# Mutating a helical minibinder against an Oppiidae globin

The target was a globin domain-containing protein from Oppiidae, possibly a single domain of a longer chain.

Target sequence: MTSESLSDNEIELVKNSWDVVKKDGKHFGNQLFIDFFTKHPTYQQNFKSLANIPLSELGSSKRLLAHTTGVMYALTSLVDNLDDTEVVVEMLAKTGDNHRRRRLDVRAFDELGVVFIDLLRTALGANVLDGQLLNAWSKTYSLIVAHIKTAFQ

Starting binder sequence: SKEKRKQLRRDIRRLIRAIKELIKYIRQLIEAIRKLRSSSSGSGKSKYAAKAERLIAMIELTMLIIRIIIRRIRRLA

The two are predicted to dock like this:
């Protein structure tokens, strides 16, 4: 573990930028998983309700929307509580335990992070996701993955 | 202590916010159930059942947050 705690400023940067992203949260959430499955097709099989949907049809899929609505809510709840370590730790323990029971490769979270940061850059603008904001999001995602990985041990 | 009072005030604000979110999701769940019961098509029933399932999951997460905050308030009091 090399992650530093998020500073109050880093937390506010993440919360404020997430407010922008979540205004079009359905699109963001759907695109996140479309991009993830495009880059890593083998992971789609781990999502039984989505496994047999061609990538070209995912964008119009109500099954994808149902899955990603939950993901976006969970991410929003996490961001809203970033200043509350006890809440964050318990939320992430639950998330990790749920995914462990699905037998998803824990490294999938690392690979999803690359896709997530790239999509944030698109959603916010490359000149906005830069410097301190990029660092704040990278630290946030590293913290998320670190706590999720402890549930797999 | 001064730090305990600051945390308590912060936790009360967080609790109020979480309760407001919980009430919102419960109202949406009631509406989804009403539409489920009044739907005459299998497509309509499937749509509102899926929405209700998502809302139940969101309610469960919000209740976890509330429980954690209440536990901390009890420790600080």
């Amino acid at each position: 573990m090399t992650s530093e705690s998020l500073s109050d400023n880093e937390i506010e940067l993440v919360k404020n930028s997430w407010d922008v992203v979540k205004k079009d949260g359905k699109h963001f959430g759907n695109q996140l998983f479309i991009d993830f499955f495009t880059k890593h097709p083998t992971y789609q099989q781990n999502f039984k309700s989505l496994a047999n949907i061609p990538l070209s049809e995912l964008g119009s899929s109500k099954r994808l929307l149902a899955h990603t609505t939950g993901v976006m809510y969970a991410l929003t709840s996490l961001v809203d509580n970033l200043d509350d370590t006890e809440v964050v730790v318990e939320m992430l323990a639950k998330t990790g335990d749920n995914h462990r029971r699905r037998r998803l490769d824990v490294r999938a979270f690392d690979e999803l992070g690359v896709v997530f940061i790239d999509l944030l850059r698109t959603a916010l603008g490359a000149n906005v996701l830069d410097g301190q904001l990029l660092n704040a999001w990278s630290k946030t995602y590293s913290l998320i993955v670190a706590h999720i990985k402890t549930a797999f041990q | 202590s001064k730090e305990k009072r600051k945390q308590l005030r912060r936790d009360i604000r967080r609790l109020i916010r979480a309760i407001k979110e919980l009430i919102k999701y419960i109202r949406q769940l009631i509406e989804a159930i009403r539409k489920l019961r009044s739907s005459s098509s299998g497509s309509g029933k499937s749509k509102y059942a899926a929405k209700a399932e998502r809302l139940i999951a969101m309610i469960e997460l919000t209740m976890l947050i509330i429980r954690i905050i209440i536990r901390r308030i009890r420790r600080l009091a």

The starting design was a 77-residue minibinder, with two helices joined by a linker rich in serine and glycine. Modelling could not place it reliably on the target. All structures and outcomes here were computed, and none was checked by experiment. Each mutant was compared with the template, meaning the best design up to that point, and mutations always refer to binder residues.

## The two helices and the linker

In silico, the affinity of the Ser46→Glu, Met58→Lys mutant was on par with the template's. Both mutations added charge to helix 2, but the binder's position stayed uncertain, so neither could be tied to a contact. The starting design remained the template.

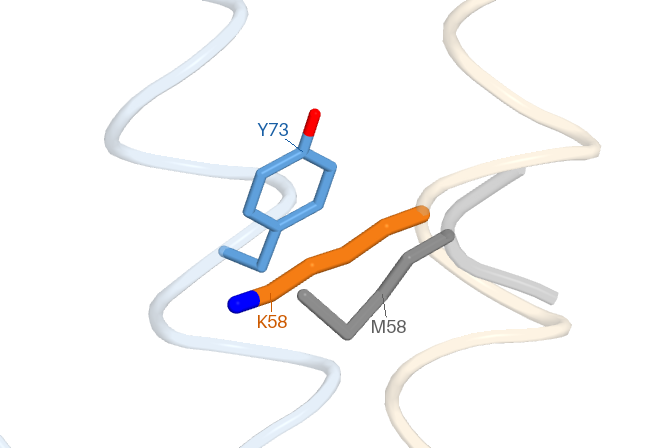
Met58→Lys beside target Tyr73, with the old side chain in gray, the new one in orange and the target in blue. Dashes in these pictures mark polar contacts in a single prediction; some don't hold up in repeat predictions, and the text doesn't count them.

The interface predicted for Arg14→Leu with Leu64→Ile was likely worse than the template's. The first mutation removed a positive charge from helix 1, and the second moved a side-chain branch closer to the backbone of helix 2. With no dependable pose before or after, contacts offered no explanation. The pair was dropped.

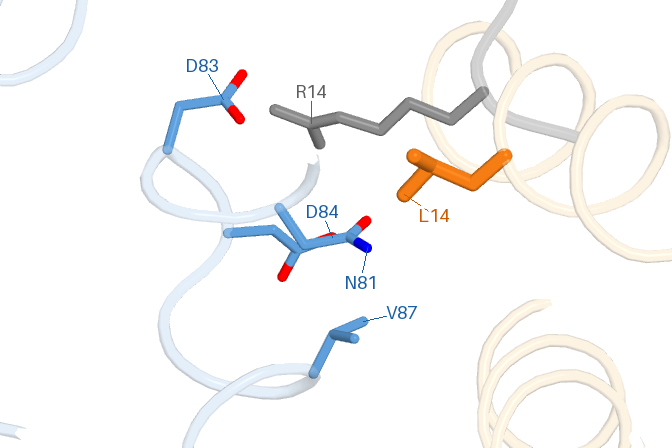
Arg14→Leu near target Asn81, Asp83, Asp84 and Val87.

Arg14→Leu was next examined with Arg54→Asp, and predicted binding was diminished. This mutant reversed a charge on helix 2 and also lacked a settled placement, so it was discarded. Arg14→Leu was common to both setbacks, which cast suspicion on it, but it was never tested alone.

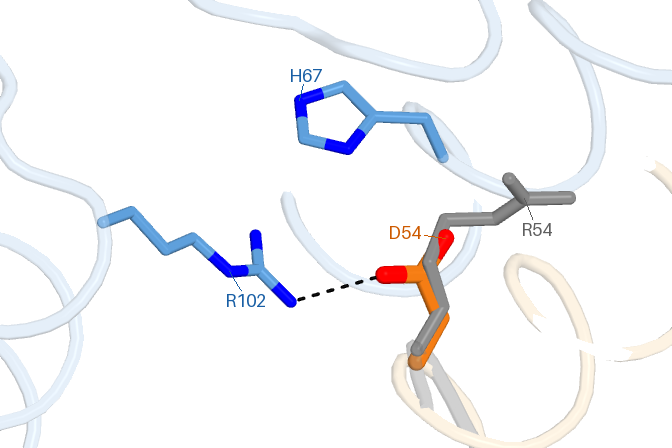
Arg54→Asp near target His67 and Arg102, with the old binder overlaid on the new pose.

The Tyr25→Val, Ile68→Arg form performed worse than the template in the model. Helix 1 lost an aromatic ring, and helix 2 traded a hydrophobic side chain for a charged one. The docking was still too uncertain to show which mattered, and neither was kept.

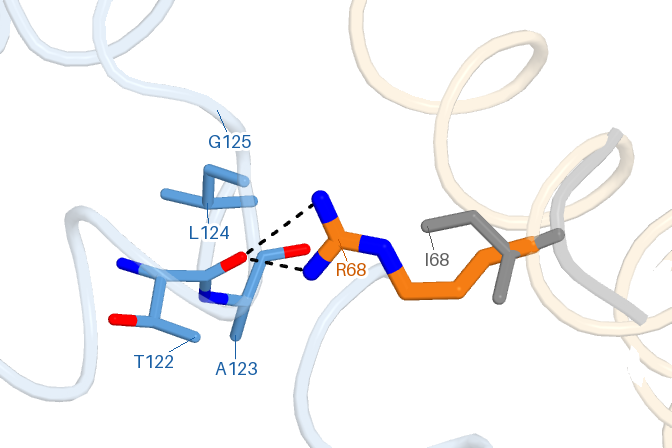
Ile68→Arg near target Thr122, Ala123, Leu124 and Gly125, with the old binder overlaid on the new pose.

With Ala50→Leu, computed affinity stayed about level with the template's. Ala50, early in helix 2, had no assignable partners, whereas the longer leucine just grazed target Lys62, Arg63 and Ala66. That faint contact brought no clear advantage, and the template stood.

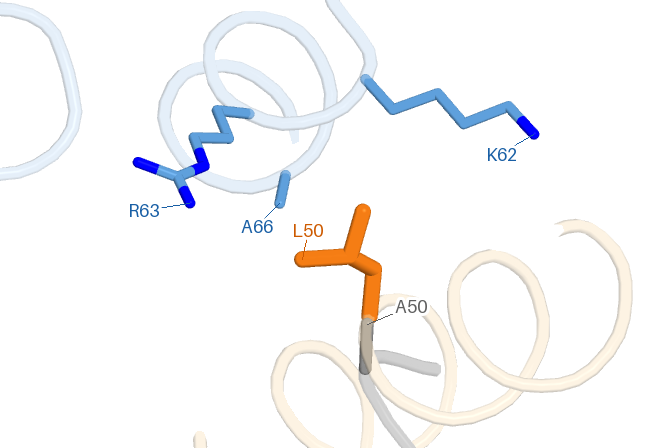
Ala50→Leu facing target Lys62, Arg63 and Ala66.

The modelled interface for Gly44→Asp was likely equal to the template's. Replacing this glycine, where the linker led into helix 2, added a charge and would be expected to restrict the backbone. The binder still found no definite seat, and the mutation was left behind.

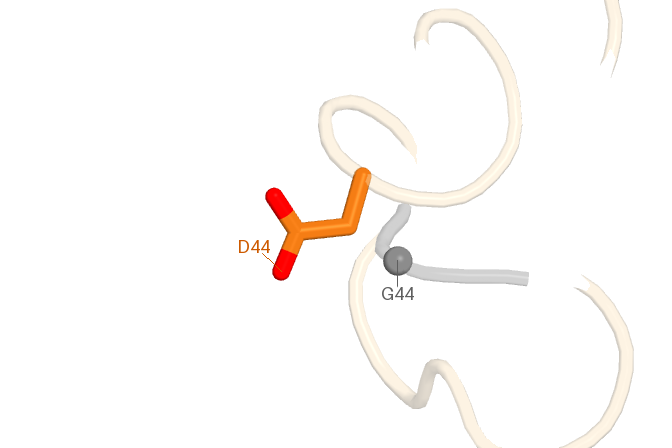
Gly44→Asp, with no target residue close enough to be drawn.

## Helix 2 along the target's surface

When Arg54→Val was examined, predicted binding was enhanced. Arg54 had belonged to a binder with no trustworthy pose, but Val54 nestled against target Ala66 and Thr69. Those small side chains offer methyl groups and no charge, so a compact hydrophobic residue probably fitted them better than a long, charged one. This reading also agreed with the failure of aspartate to help here, although that mutant carried a second change. The Val54 mutant became the template.

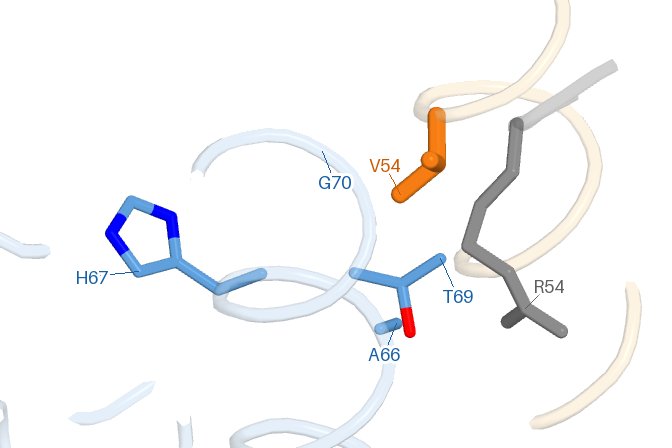
Arg54→Val among target Ala66, His67, Thr69 and Gly70.

The Thr62→Leu, Arg72→Phe form was predicted to perform far worse than the template. Binder Thr62 had hydrogen-bonded to target Tyr73, and binder Arg72 had formed salt bridges with target Asp84 and Glu86. Neither replacement side chain could supply those interactions, and the mutant no longer docked convincingly. The polar contacts may have held the helix in register, though their separate contributions were unresolved. Both mutations were rejected.

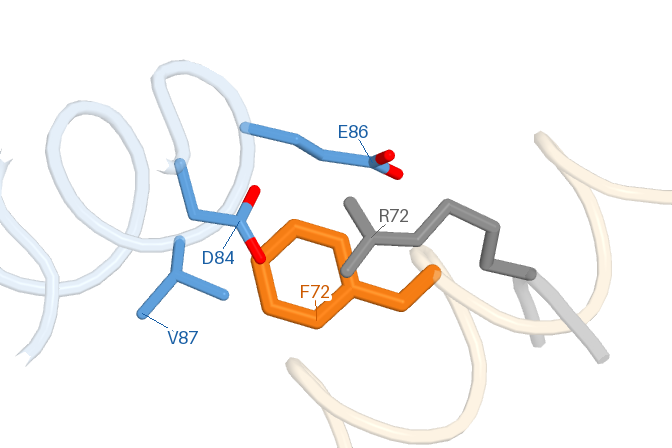
Arg72→Phe near target Asp84, Glu86 and Val87, with the mutant overlaid on the earlier design's pose.

In silico, the affinity of Met58→Val matched the template's. Valine, like methionine, rested against target Tyr73. Elsewhere, binder Ile65 gained contact with target Val87, while binder Leu61 lost its packing with Tyr73 and binder Thr62 lost its hydrogen bond to it. The gain and losses may have roughly cancelled. Met58 stayed.

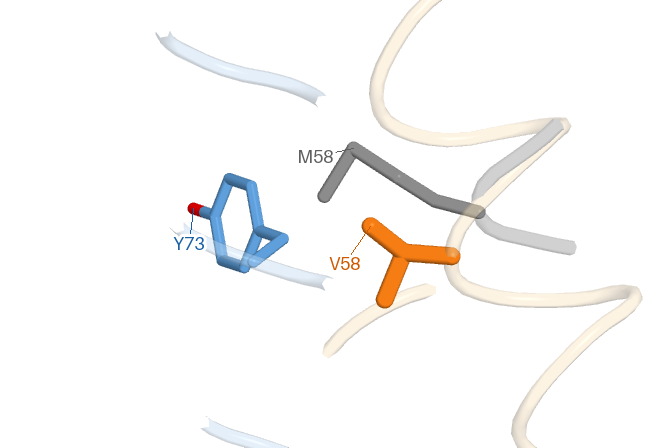
Met58→Val beside target Tyr73.

The computed interface for Leu64→Phe with Arg72→Lys was likely better than the template's. Leu64 had lain against target Lys94, and the broader phenylalanine reached Glu90 as well. Such charged residues have hydrocarbon stems that a ring can cover. Lys72 preserved the salt bridges to target Asp84 and Glu86 and added packing against Glu86.

There were costs: binder Leu61 lost contact with target Met91, binder Ile68 lost contact with target Glu86, and binder Arg14 came close to the like-charged target Lys15. The new packing presumably outweighed them, though neither mutation could be credited alone. Both entered the template.

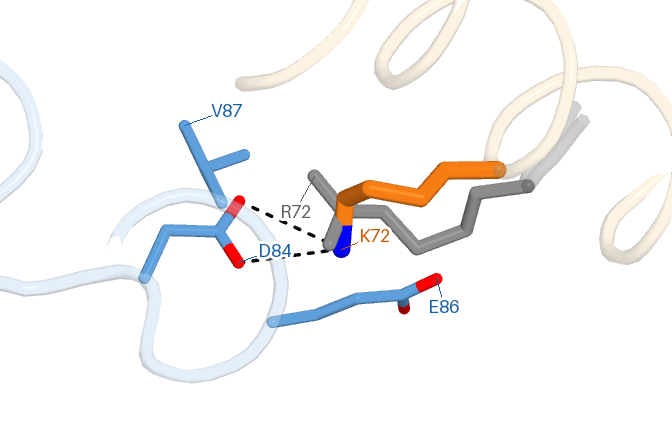
Arg72→Lys next to target Asp84, Glu86 and Val87.

## Helix 1 and the middle of the interface

Ala18→Leu was examined in helix 1, and it strengthened predicted binding. Neither alanine nor leucine touched the target consistently, so the contacts did not explain the gain. Leucine may have steadied the binder's own fold, but that was conjecture. Leu18 was carried forward.

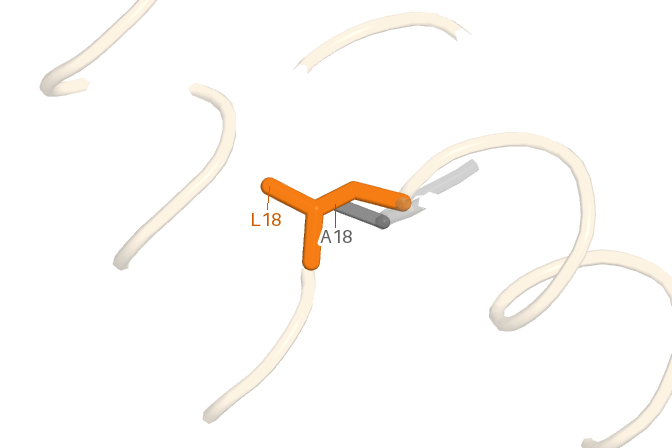
Ala18→Leu, with no target residue near enough to be shown.

The Ile68→Met form fared worse than the template in the calculations. Both side chains, late in helix 2, leaned on target Val87 and Glu90. In the mutant, however, binder Arg71 lost its salt bridges to target Glu86 and Glu90, while binder Glu60 gained one to target Lys94. The more flexible methionine may have shifted the helix enough to force an unfavorable trade. Ile68 was retained.

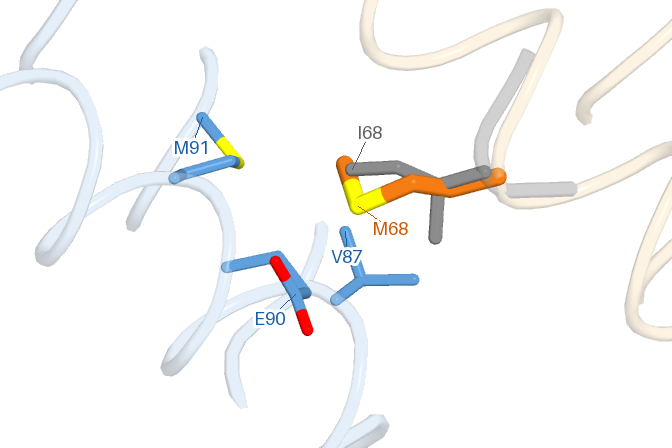
Ile68→Met against target Val87, Glu90 and Met91.

Computed affinity declined relative to the template with Met58→Thr. Threonine still touched target Tyr73, so the contacts alone did not account for the drop. Valine, of nearly the same shape, had been tolerated on an earlier template, which suggested that threonine's hydroxyl was less welcome beside the ring than a methyl group. Met58 again stayed.

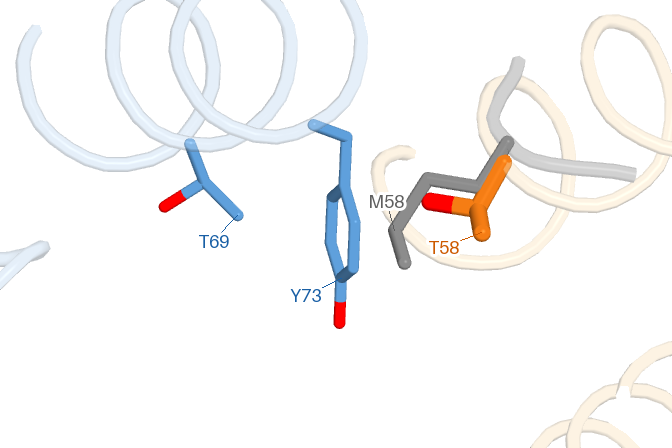
Met58→Thr near target Thr69 and Tyr73.

The predicted interface for Leu61→Ile was likely as good as the template's, but no better. Both isomers sat against target Tyr73 and Ala74 from the middle of helix 2. This spot apparently accepted either branching pattern in a hydrophobic side chain of that size. The template kept Leu61.

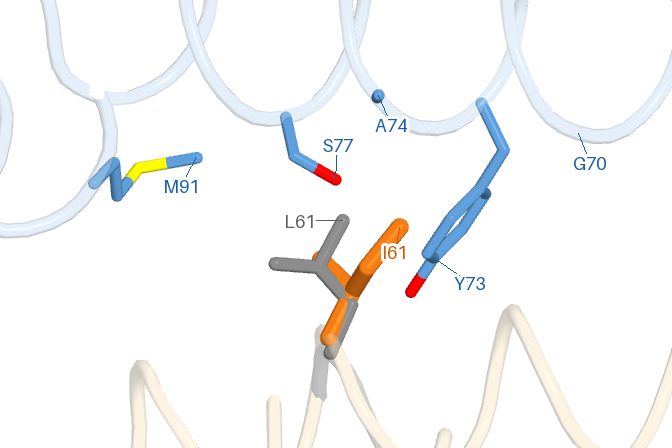
Leu61→Ile surrounded by target Gly70, Tyr73, Ala74, Ser77 and Met91.

Glu21→Arg was examined together with Ala49→Ser, and modelled binding was enhanced. On helix 1, Glu21 had hydrogen-bonded to target Tyr73, whereas Arg21 lay against that residue. Arginine's long stem and flat, positive tip generally pair well with an aromatic ring. Position 49, in helix 2, made no lasting target contact as either alanine or serine, while binder Lys72 gained contact with target Val87. Arg21 offered the more direct explanation, but its effect was not isolated. Both mutations joined the template.

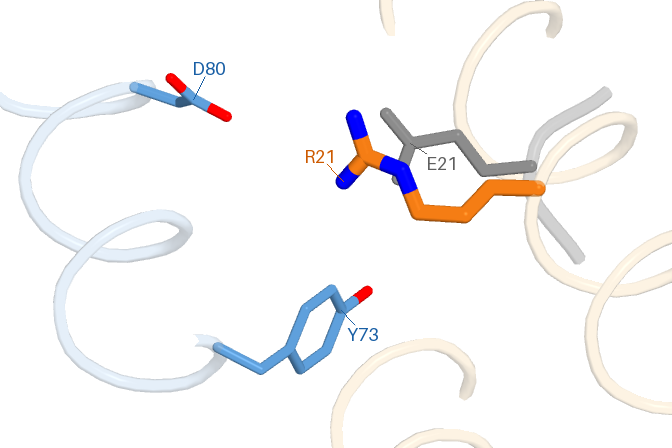
Glu21→Arg near target Tyr73 and Asp80.

## The charged patches at either end of the site

The Arg14→Asn, Phe64→Leu form was predicted to perform worse than the template. Binder Arg14 had formed salt bridges with Asp83 and Asp84 in a target loop, despite lying near target Lys15. The shorter, neutral asparagine escaped that repulsion but lost steady contact with the target altogether. Leu64 kept target Lys94 and gave up Glu90, and binder Lys72 slipped away from target Val87. Lost charge pairing and lost packing could each have contributed. Neither mutation was adopted.

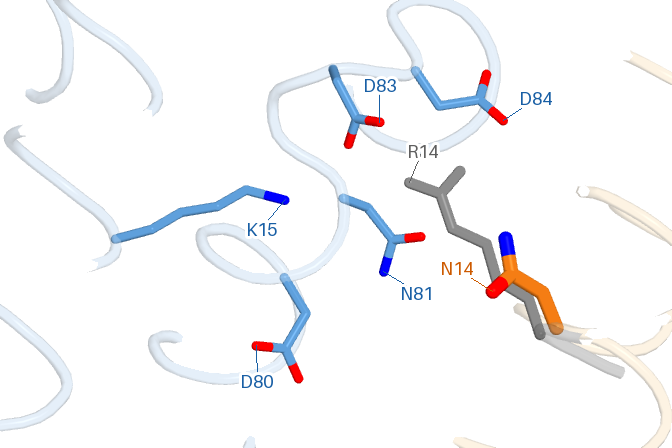
Arg14→Asn near target Lys15, Asp80, Asn81, Asp83 and Asp84.

In silico, Ala50→Leu improved affinity over the current template. Ala50 had only brushed target Ala66, while Leu50 settled against Lys62, Arg63 and Ala66, probably using the hydrocarbon portions of the basic side chains. The same mutation had made little difference in the starting design. It seemed to pay off only once other changes held helix 2 in place, and this time it was kept.

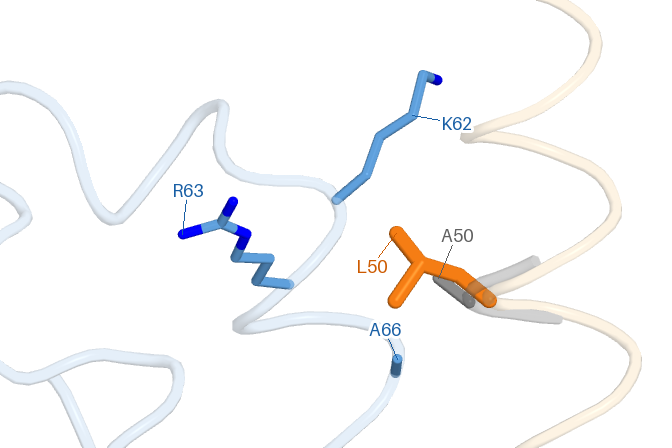
Ala50→Leu alongside target Lys62, Arg63 and Ala66.

## What the target favored

That last mutant was the best design overall. It carried Ala18→Leu, Glu21→Arg, Ala49→Ser, Ala50→Leu, Arg54→Val, Leu64→Phe and Arg72→Lys. Its predicted binding was far better than that of the start, and its interface was modelled with confidence.

Final binder sequence: SKEKRKQLRRDIRRLIRLIKRLIKYIRQLIEAIRKLRSSSSGSGKSKYSLKAEVLIAMIELTMFIIRIIIRKIRRLA

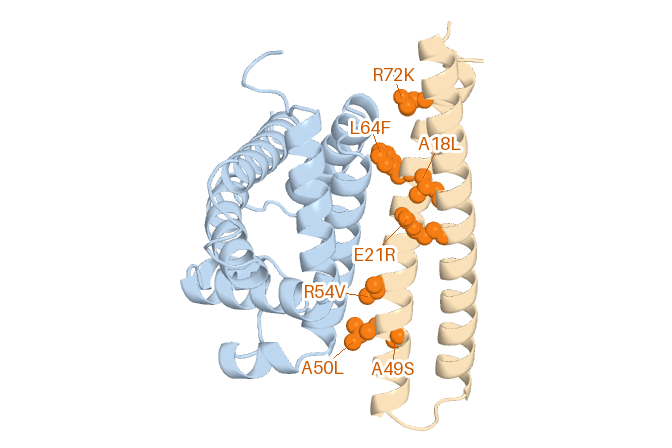
The whole final complex, with the target in pale blue, the binder in pale orange and the side chains that differ from the start as orange spheres.

The predictions favored a hydrophobic stripe along binder helix 2. It began with leucine at 50, against target Lys62, Arg63 and Ala66, and a compact valine at 54, against target Ala66 and Thr69. It ended with binder Phe64 over target Glu90, Met91 and Lys94, binder Ile65 at target Met91, and binder Ile68 at target Val87 and Glu90.

Between these ends, target Tyr73 drew on both helices. The models favored nonpolar side chains beside it, with methionine or valine at binder position 58 and leucine or isoleucine at 61. Binder Tyr25 added packing and binder Thr62 a hydrogen bond, while binder Arg21 supplied both in the final model.

The target's acidic patch favored long, positive side chains. Binder Arg10 paired with target Asp83, and binder Arg14 with Asp83 and Asp84. On helix 2, Lys72 paired with target Asp84 and Glu86, Arg75 with Glu86, and Arg71 with Glu90. Like charges remained close between binder Asp11 and target Asp84, and between binder Arg14 and target Lys15.

The predictions argued most directly against threonine at binder position 58 and methionine at 68. On the less direct evidence of double mutants, they also discouraged removing the positive charge at 14 or 72, losing the hydroxyl at 62, or shrinking the ring at 64.